Interviewer: The target is an ECF-subfamily RNA polymerase sigma-70 factor from Pseudonocardiaceae: MEDLLARVAEGDAAAFERLYRDFSGLVFHTVFAVLQDHAQTEEVAQETFLELWSTASRFKRTQGNGAGWVIMIARRRAVDRVRAAQAARERDNLIAHQAPIPTEPDPIEYVLGDAETRQIQAALAALPAEQRELLVQAYIRGVPYREIAAAMGIPVNTVKSRVRLALARLRALVPP

The starting design is a 63-residue minibinder: MSKEKRKILKKMYLDMLKKNGGFSKNDKEFADKVDDKDLKKRLKKLIRIAYKNLYKKVLKFFK

The predicted pose of the binder on its target:
């Protein structure tokens, strides 16, 4: 685990593929315990591995074992999915472009960023996991498309097309 | 942090600067010399800016 995380932190796509293969079952079960929904669990499990790809460099061997760190991320993302699903459901009820009255939990967690940041994060959480990952890599991490393509084993033109489609879907989820 | 971890964080920092327009030779020299705490702090700030820029891009480009 820890050696794979170190190689992933260096951008090793083969190490990431192995990490996914070896630990997707563990991540799936952790997320399923929270969501109890197979389709949402698959999406959050993929999100967990995408976060591992982008944050593997934050893992320190002296802070604990790699499996514990992965499980912590998986549980956190599963909880965020529950909150995002509620927010998306409330937004779907207001087609007339009125923001719903939030039924959010602790405001401190939601106020870590400004309102614009919270809106785009909620909209990203409502995207299919594959589309969300592309936008996170391209726009949050600033990863060049050619590097995204290499890491995912797909052509650069496919990355470009999927990013454009993901942005269009994201726009539909952000209030005017 | 380890040398490997710092190398990845430095790459991420420079990638985000290149994406947002502003990368220069001075930024590379800064990233080489800055301590680990300041590098992480600047990355956190850039991540917040990246979310705001995505928000603006989505609203502006598709209005």

How does it sit?

Designer: Its third helix lays Tyr51, Leu54, Tyr55 and Val58 on a hydrophobic target surface including Ile120, Leu124, Leu170 and Val174. Its first helix meets target Arg141 and Glu147. All structures and binding effects here are computed, not measured. Mutations are always in the binder, and their contact partners belong to the target.

Interviewer: What about p.Leu9Tyr + p.Lys18Arg? Neither original residue has a steady contact.

Designer: This variant is predicted to bind better and becomes the running best. Tyr9 hydrogen-bonds to Asp106 and rests against Ile108, while Arg18 grazes Pro144. The shifted pose also brings the third helix onto Ile108. Tyrosine plausibly suits this mixed polar and greasy patch, though neither mutation is isolated.

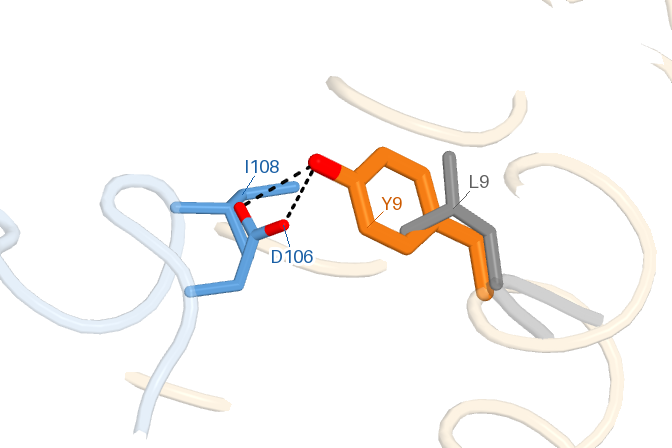
Binder p.Leu9Tyr, old side chain gray and new orange, beside target Asp106 and Ile108 in blue. These views use one predicted model apiece and draw its polar contacts as dashes; the discussion ignores those that don't recur across predictions.

Interviewer: And p.Lys19Met, where lysine leans on Tyr139?

Designer: Predicted binding is essentially unchanged, so the running best stays. Met19 keeps Tyr139 and adds Gly142, perhaps doing much the same job as lysine's hydrocarbon stem.

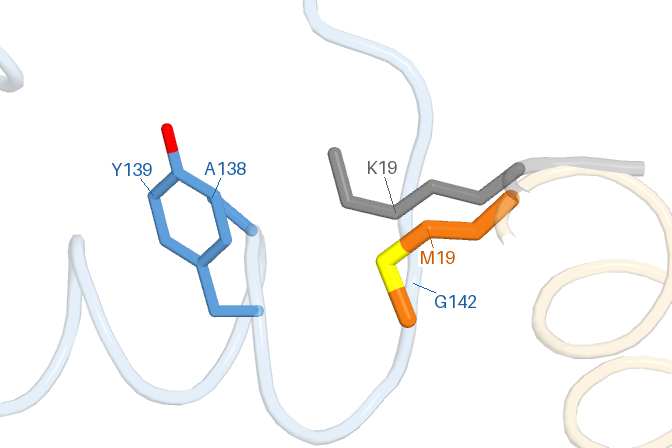
Binder p.Lys19Met with target Ala138, Tyr139 and Gly142.

Interviewer: Tyr55 touches Glu116, Ile120 and Val174 and hydrogen-bonds to Gln119. What does p.Tyr55Trp do?

Designer: It is predicted to destabilize the complex and is dropped. Tryptophan keeps those neighbors but loses the hydrogen bond, and its larger ring may fit less comfortably.

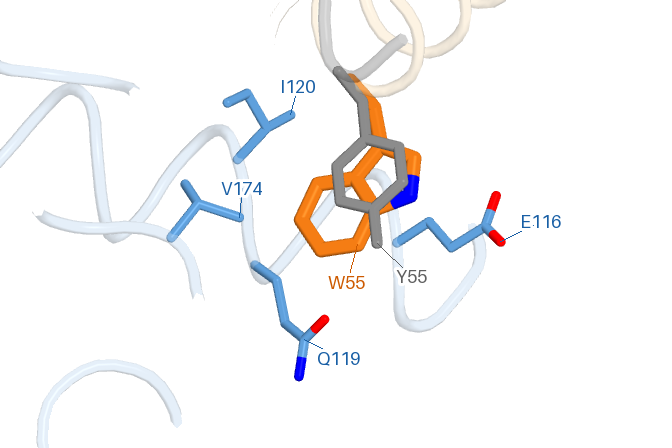
Binder p.Tyr55Trp with target Glu116, Gln119, Ile120 and Val174.

Interviewer: Consider p.Tyr9Met + p.Tyr51Thr + p.Lys52Asp + p.Leu59Phe. Tyr9 holds Asp106, Tyr51 nestles among Ile120, Leu124 and Ile140, Lys52 pairs with Asp114, and Leu59 meets Arg171.

Designer: That variant is predicted to bind far worse and is discarded. No reliable pose emerges. Losing Tyr51's ring and facing Asp114 with another negative charge are both plausible causes.

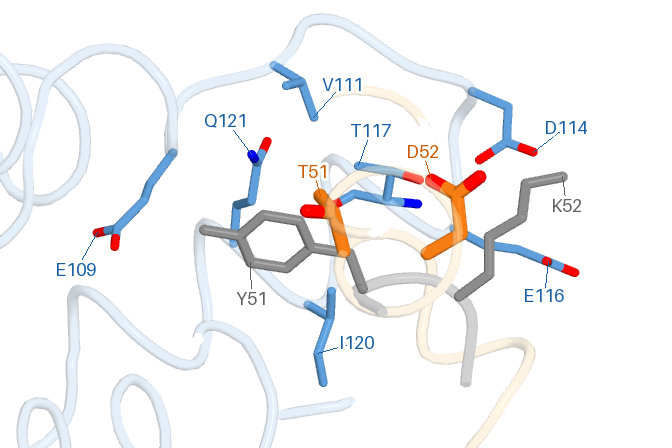
Binder p.Tyr51Thr + p.Lys52Asp, overlaid on the earlier pose, near target Asp114, Thr117 and Ile120.

Interviewer: How about p.Ile8Glu + p.Lys19Met + p.Lys60Tyr + p.Phe62Asp? Lys19 touches Tyr139 and Phe62 touches Arg171; the others have no lasting partner.

Designer: Together they are predicted to stabilize the complex, giving a new running best. Glu8 forms a salt bridge with Arg141, despite lying near negative Asp106. Met19 again adds Gly142, while Tyr60 and Asp62 lack steady contacts. Since Met19 alone changed little, the bridge is a plausible contributor.

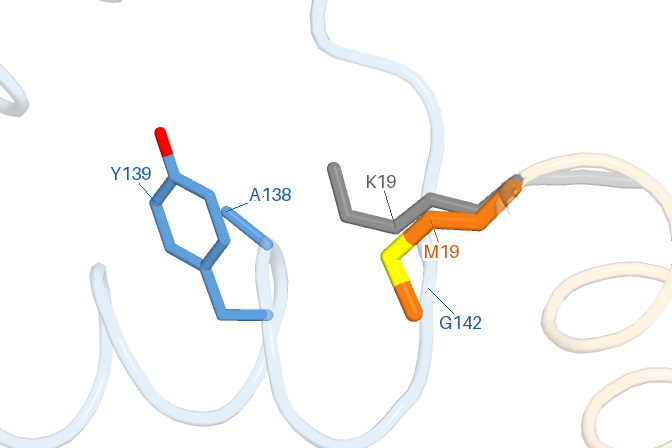
Binder p.Lys19Met with target Ala138, Tyr139 and Gly142.

Interviewer: Terminal Lys63 has no stable contact. What follows from p.Lys63Ile?

Designer: It is predicted to bind better and is carried forward. Ile63 settles against Leu167 and Arg171, and its backbone hydrogen-bonds to Arg164. A hydrophobic side chain probably suits the leucine and avoids repulsion from those arginines.

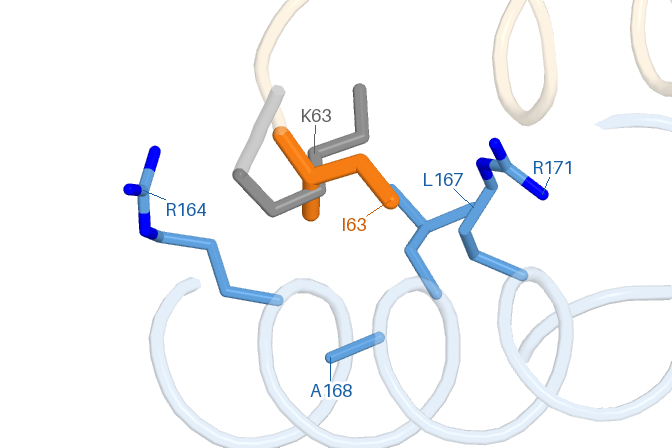
Binder p.Lys63Ile with target Arg164, Leu167, Ala168 and Arg171.

Interviewer: And p.Lys10Glu + p.Asn53Ile? Lys10 lacks a partner, and Asn53 brushes Leu50.

Designer: The pair is predicted to bind worse, so neither stays. Glu10 remains unengaged and Ile53 meets Gln46 as the pose moves. The contacts offer no clear explanation.

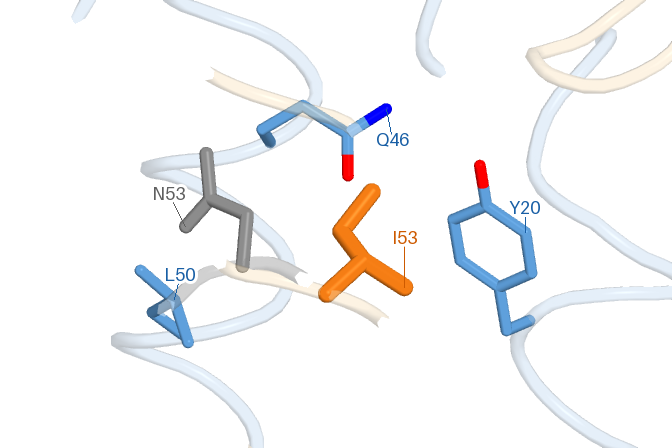
Binder p.Asn53Ile with target Tyr20, Gln46 and Leu50.

Interviewer: Asn20 skims Arg77, while Val58 sits against Leu170 and Arg171. What of p.Asn20Glu + p.Val58Asp?

Designer: It is predicted to destabilize the complex severely and is rejected. Its placement is too uncertain to assign contacts. Burying aspartate beside Leu170 would likely be costly, because a charged group resists giving up water.

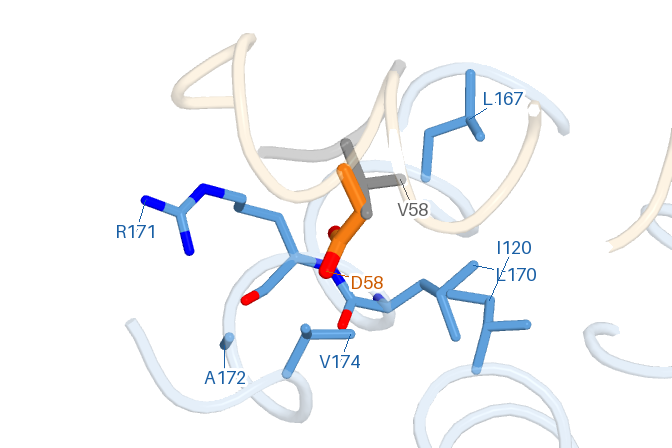
Binder p.Val58Asp, overlaid on the earlier pose, near target Leu167, Leu170 and Arg171.

Interviewer: Take p.Tyr51Phe + p.Phe61Tyr. Tyr51 hydrogen-bonds to Glu109's backbone, and Phe61 now lies among Phe16, Tyr20, Phe49 and Leu50.

Designer: This one is predicted to bind worse and is set aside. Phe51 keeps most of the packing but lacks the hydroxyl for that bond. Tyr61 leaves the aromatic cluster, only grazing Arg171, and the first helix loses its bonds to Asp106. Either mutation could be responsible.

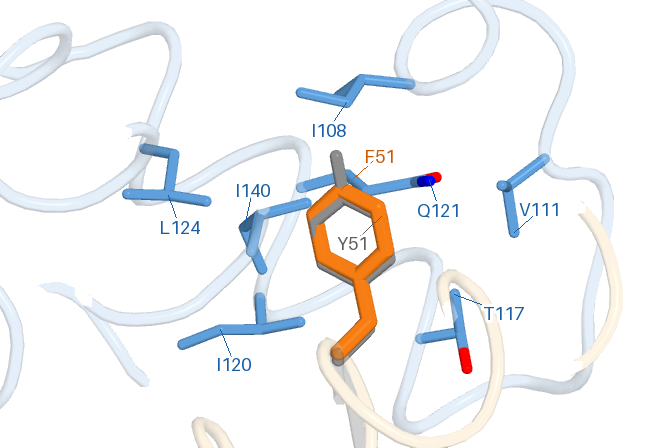
Binder p.Tyr51Phe with target Val111, Ile120, Leu124 and Ile140.

Interviewer: Ile47 contacts Ile108, Glu109, Val111 and Ile140. How does p.Ile47Phe fare?

Designer: It is predicted to destabilize the complex, so isoleucine stays. Phenylalanine has the same neighbors, but the pose shifts and binder Glu8 loses Arg141. The ring may be too bulky here.

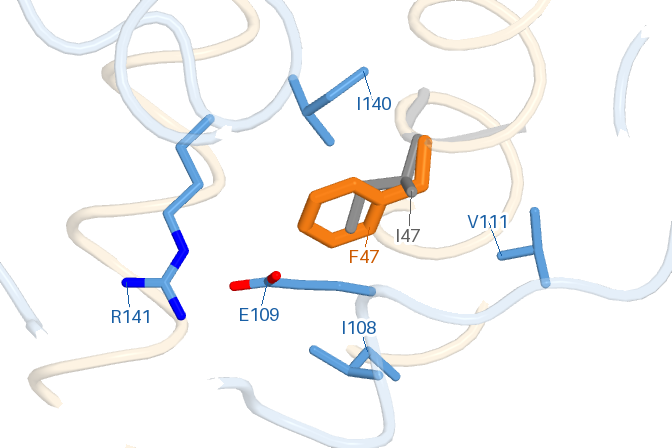
Binder p.Ile47Phe with target Ile108, Glu109, Val111 and Ile140.

Interviewer: What about p.Met19Trp + p.Lys40Arg + p.Tyr55Lys + p.Ile63Met? The originals touch Tyr139, Ile108, Ile120 and Leu167, respectively, among others.

Designer: The combination is predicted to bind much worse and is abandoned. Trp19 keeps its partners, Arg40 loses Ile108, and Met63 loses the backbone bond to Arg164. Lys55 still hydrogen-bonds to Gln119 but puts a charge beside Ile120 and Val174. Several losses may add up.

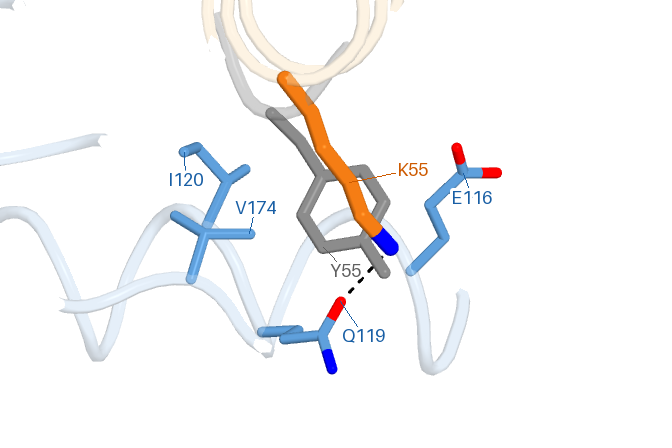
Binder p.Tyr55Lys with target Glu116, Gln119, Ile120 and Val174.

Interviewer: Lys11 forms a salt bridge with Glu147, and Ile63 covers Leu167 and Arg171. And p.Lys11Glu + p.Ile63Asn?

Designer: These are predicted to destabilize the complex greatly, and neither is kept. Glu11 loses the bridge, and Asn63 merely brushes Arg164. Giving up both charge pairing and hydrophobic packing likely explains it.

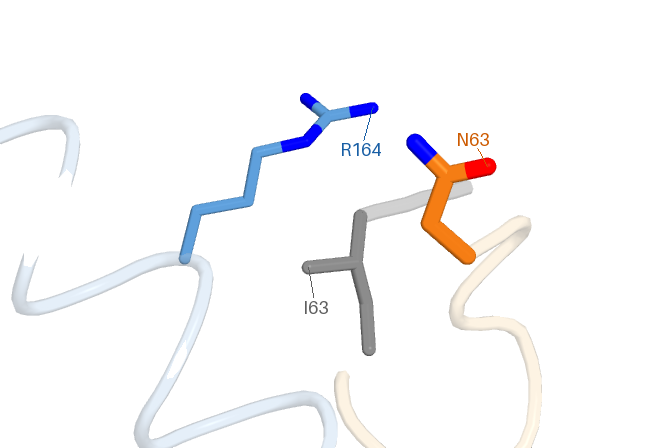
Binder p.Ile63Asn with target Arg164.

Interviewer: How does p.Lys25Glu + p.Ile47Val compare? Lys25 has no steady contact, and Ile47 still sits by Ile108, Val111 and Ile140.

Designer: It is predicted to bind better and becomes the running best. Glu25 has no partner, and Val47 gives up Ile108 but keeps the rest. Binder Tyr60 gains Ala13, and Ile63 now packs against Arg164. A smaller residue may fit more easily at 47, consistent with phenylalanine's result, though Glu25 could contribute.

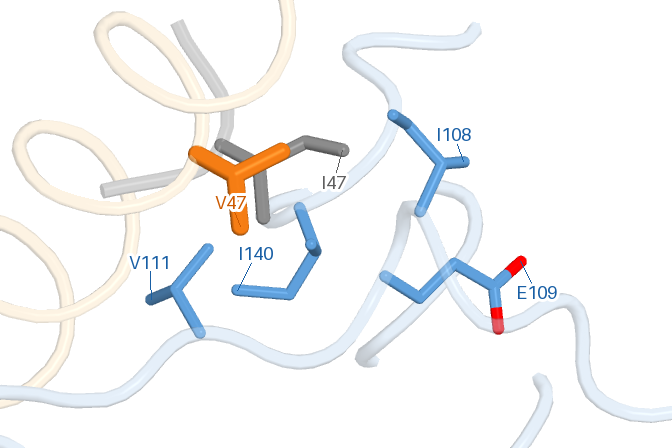
Binder p.Ile47Val with target Ile108, Glu109, Val111 and Ile140.

Interviewer: Ala50 touches Ile140, and Leu59 touches Val174. What about p.Ala50Met + p.Leu59Ile?

Designer: The variant is predicted to bind worse and goes no further. Met50 adds Tyr139 and Ile59 keeps Val174, but binder Tyr9, Leu43 and Lys44 slip off Ile108. Methionine's extra bulk may displace the helix.

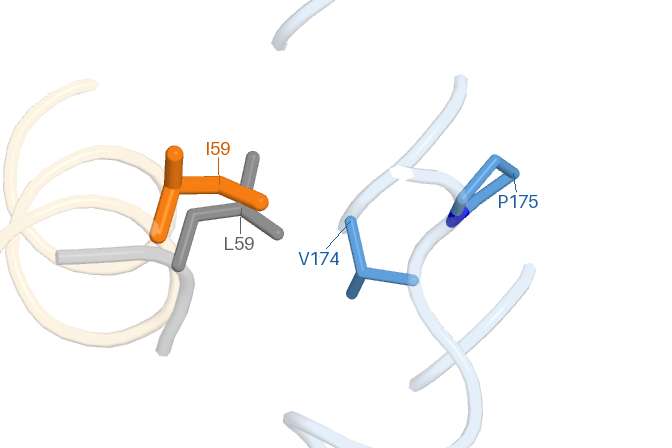
Binder p.Leu59Ile with target Val174 and Pro175.

Interviewer: And p.Glu8Leu + p.Lys40Arg, where Glu8 pairs with Arg141 and Lys40 rests on Ile108?

Designer: They are predicted to destabilize the complex and are not adopted. Neither replacement holds a contact, and binder Lys5 loses its bridge to Asp106. The missing charge pairs probably matter, although Arg40 may share responsibility.

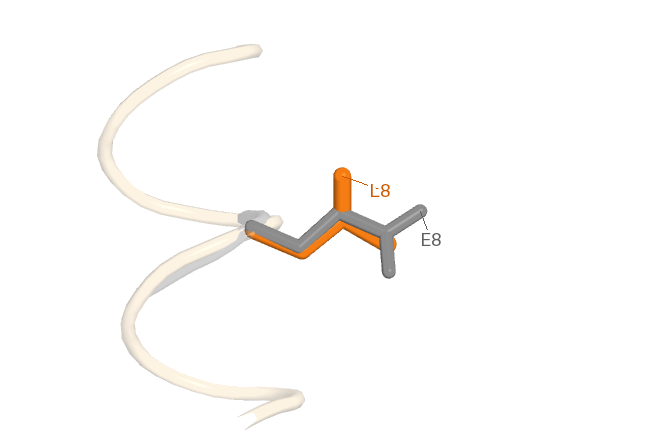
Binder p.Glu8Leu, with no target residue close enough to show.

Interviewer: Consider p.Lys44Pro + p.Arg48Met. Both originals touch Val111, and Arg48 hydrogen-bonds to Leu112's backbone.

Designer: That pair is predicted to bind far worse and is dropped. The binder relocates, putting Pro44 near Trp53 and Met48 near Phe49, and loses its Asp106 bonds. Proline may distort the helix, and methionine cannot replace arginine's hydrogen bond.

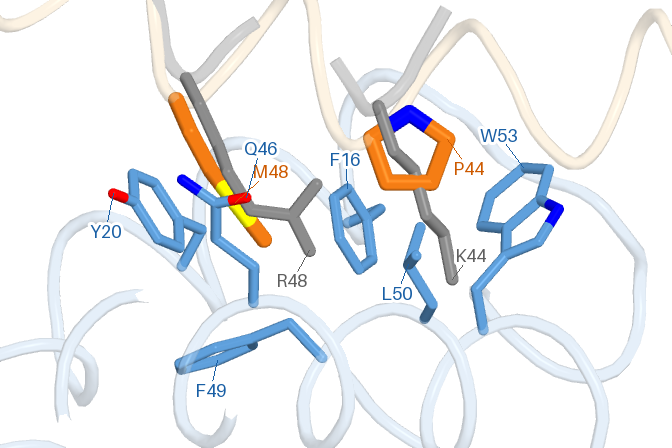
Binder p.Lys44Pro + p.Arg48Met with target Phe16, Tyr20, Phe49 and Trp53.

Interviewer: What of p.Asp15Thr + p.Lys44Tyr + p.Tyr51Arg + p.Phe61Leu? Asp15 touches Gly142, Lys44 touches Ile108, and Tyr51 and Phe61 occupy their hydrophobic sites.

Designer: It is predicted to destabilize the complex sharply, so the running best stands. No dependable binding arrangement appears. Placing arginine's charge among Ile120, Leu124 and Ile140 is one likely problem.

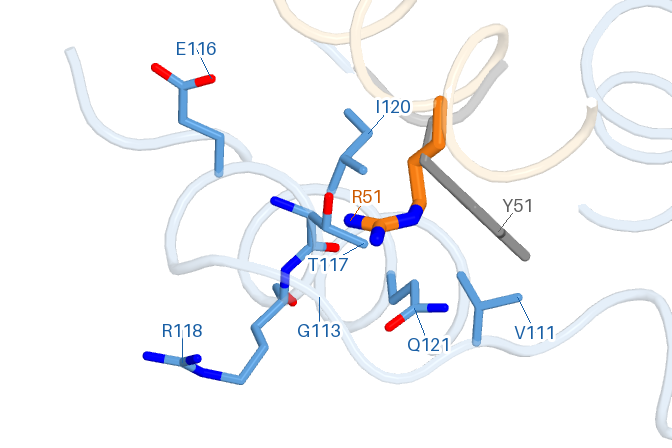
Binder p.Tyr51Arg, overlaid on the earlier pose, near target Val111, Thr117 and Ile120.

Interviewer: And p.Met12Gln + p.Met19Asn + p.Lys52Leu + p.Asp62Ile? Met12 contacts Ile108 and Arg141, Met19 meets Tyr139, Lys52 pairs with Asp114, and Asp62's backbone bonds to Gln46.

Designer: This variant is predicted to bind much worse and is discarded. Gln12 only skims Arg141, Asn19 slides toward Pro144, Leu52 loses the salt bridge, and Ile62 disengages. Polar replacements probably pack less well than the methionines, but no mutation is isolated.

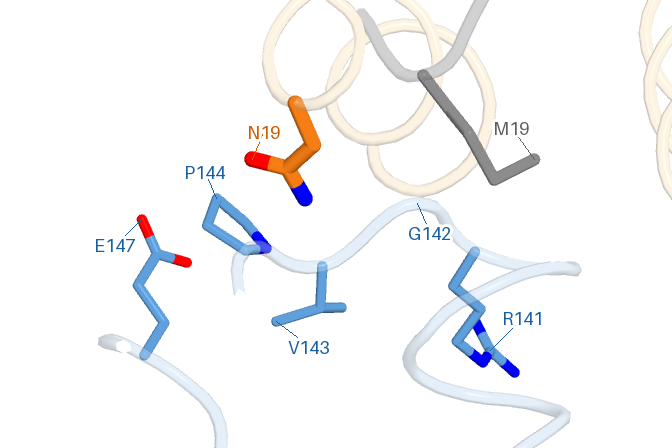
Binder p.Met19Asn with target Gly142, Val143 and Pro144.

Interviewer: Which design comes out best overall?

Designer: The one carrying p.Ile8Glu + p.Leu9Tyr + p.Lys18Arg + p.Lys19Met + p.Lys25Glu + p.Ile47Val + p.Lys60Tyr + p.Phe62Asp + p.Lys63Ile. It is predicted to bind far better than the start, with a confidently modelled interface. Its sequence is: MSKEKRKEYKKMYLDMLRMNGGFSENDKEFADKVDDKDLKKRLKKLVRIAYKNLYKKVLYFDI

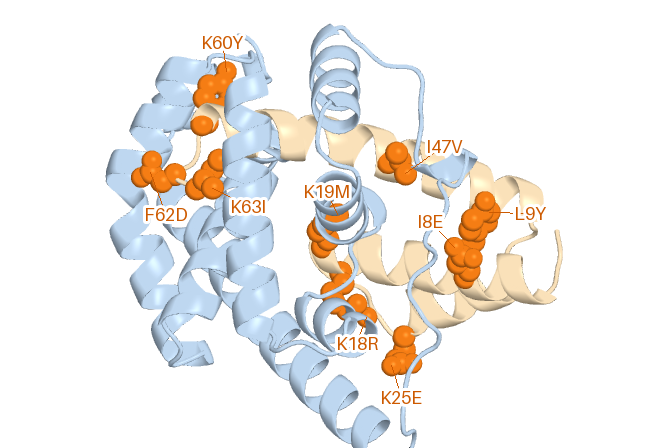
The final complex, target pale blue and binder pale orange, with side chains changed from the start as orange spheres.

Interviewer: What does this target want from a binder?

Designer: The predictions favor a hydrophobic third-helix face, with binder Tyr51, Leu54, Tyr55 and Val58 covering the target surface around Ile120, Leu124 and Leu170, and compact side chains at 47 and 50. At the tail, they favor Phe61 in the target's aromatic cluster and isoleucine at 63 against Leu167.

Around that core, they favor binder Tyr9 bonding to Asp106, Met12 against Ile108, and Arg48 bonding to the target backbone. Binder Glu8, Lys11 and Lys52 supply opposite charges for target Arg141, Glu147 and Asp114.

Larger rings at 47 and 55 are disfavored individually. Evidence from combined mutations also argues against charges in the hydrophobic core, reversed salt-bridge charges and proline within the third helix.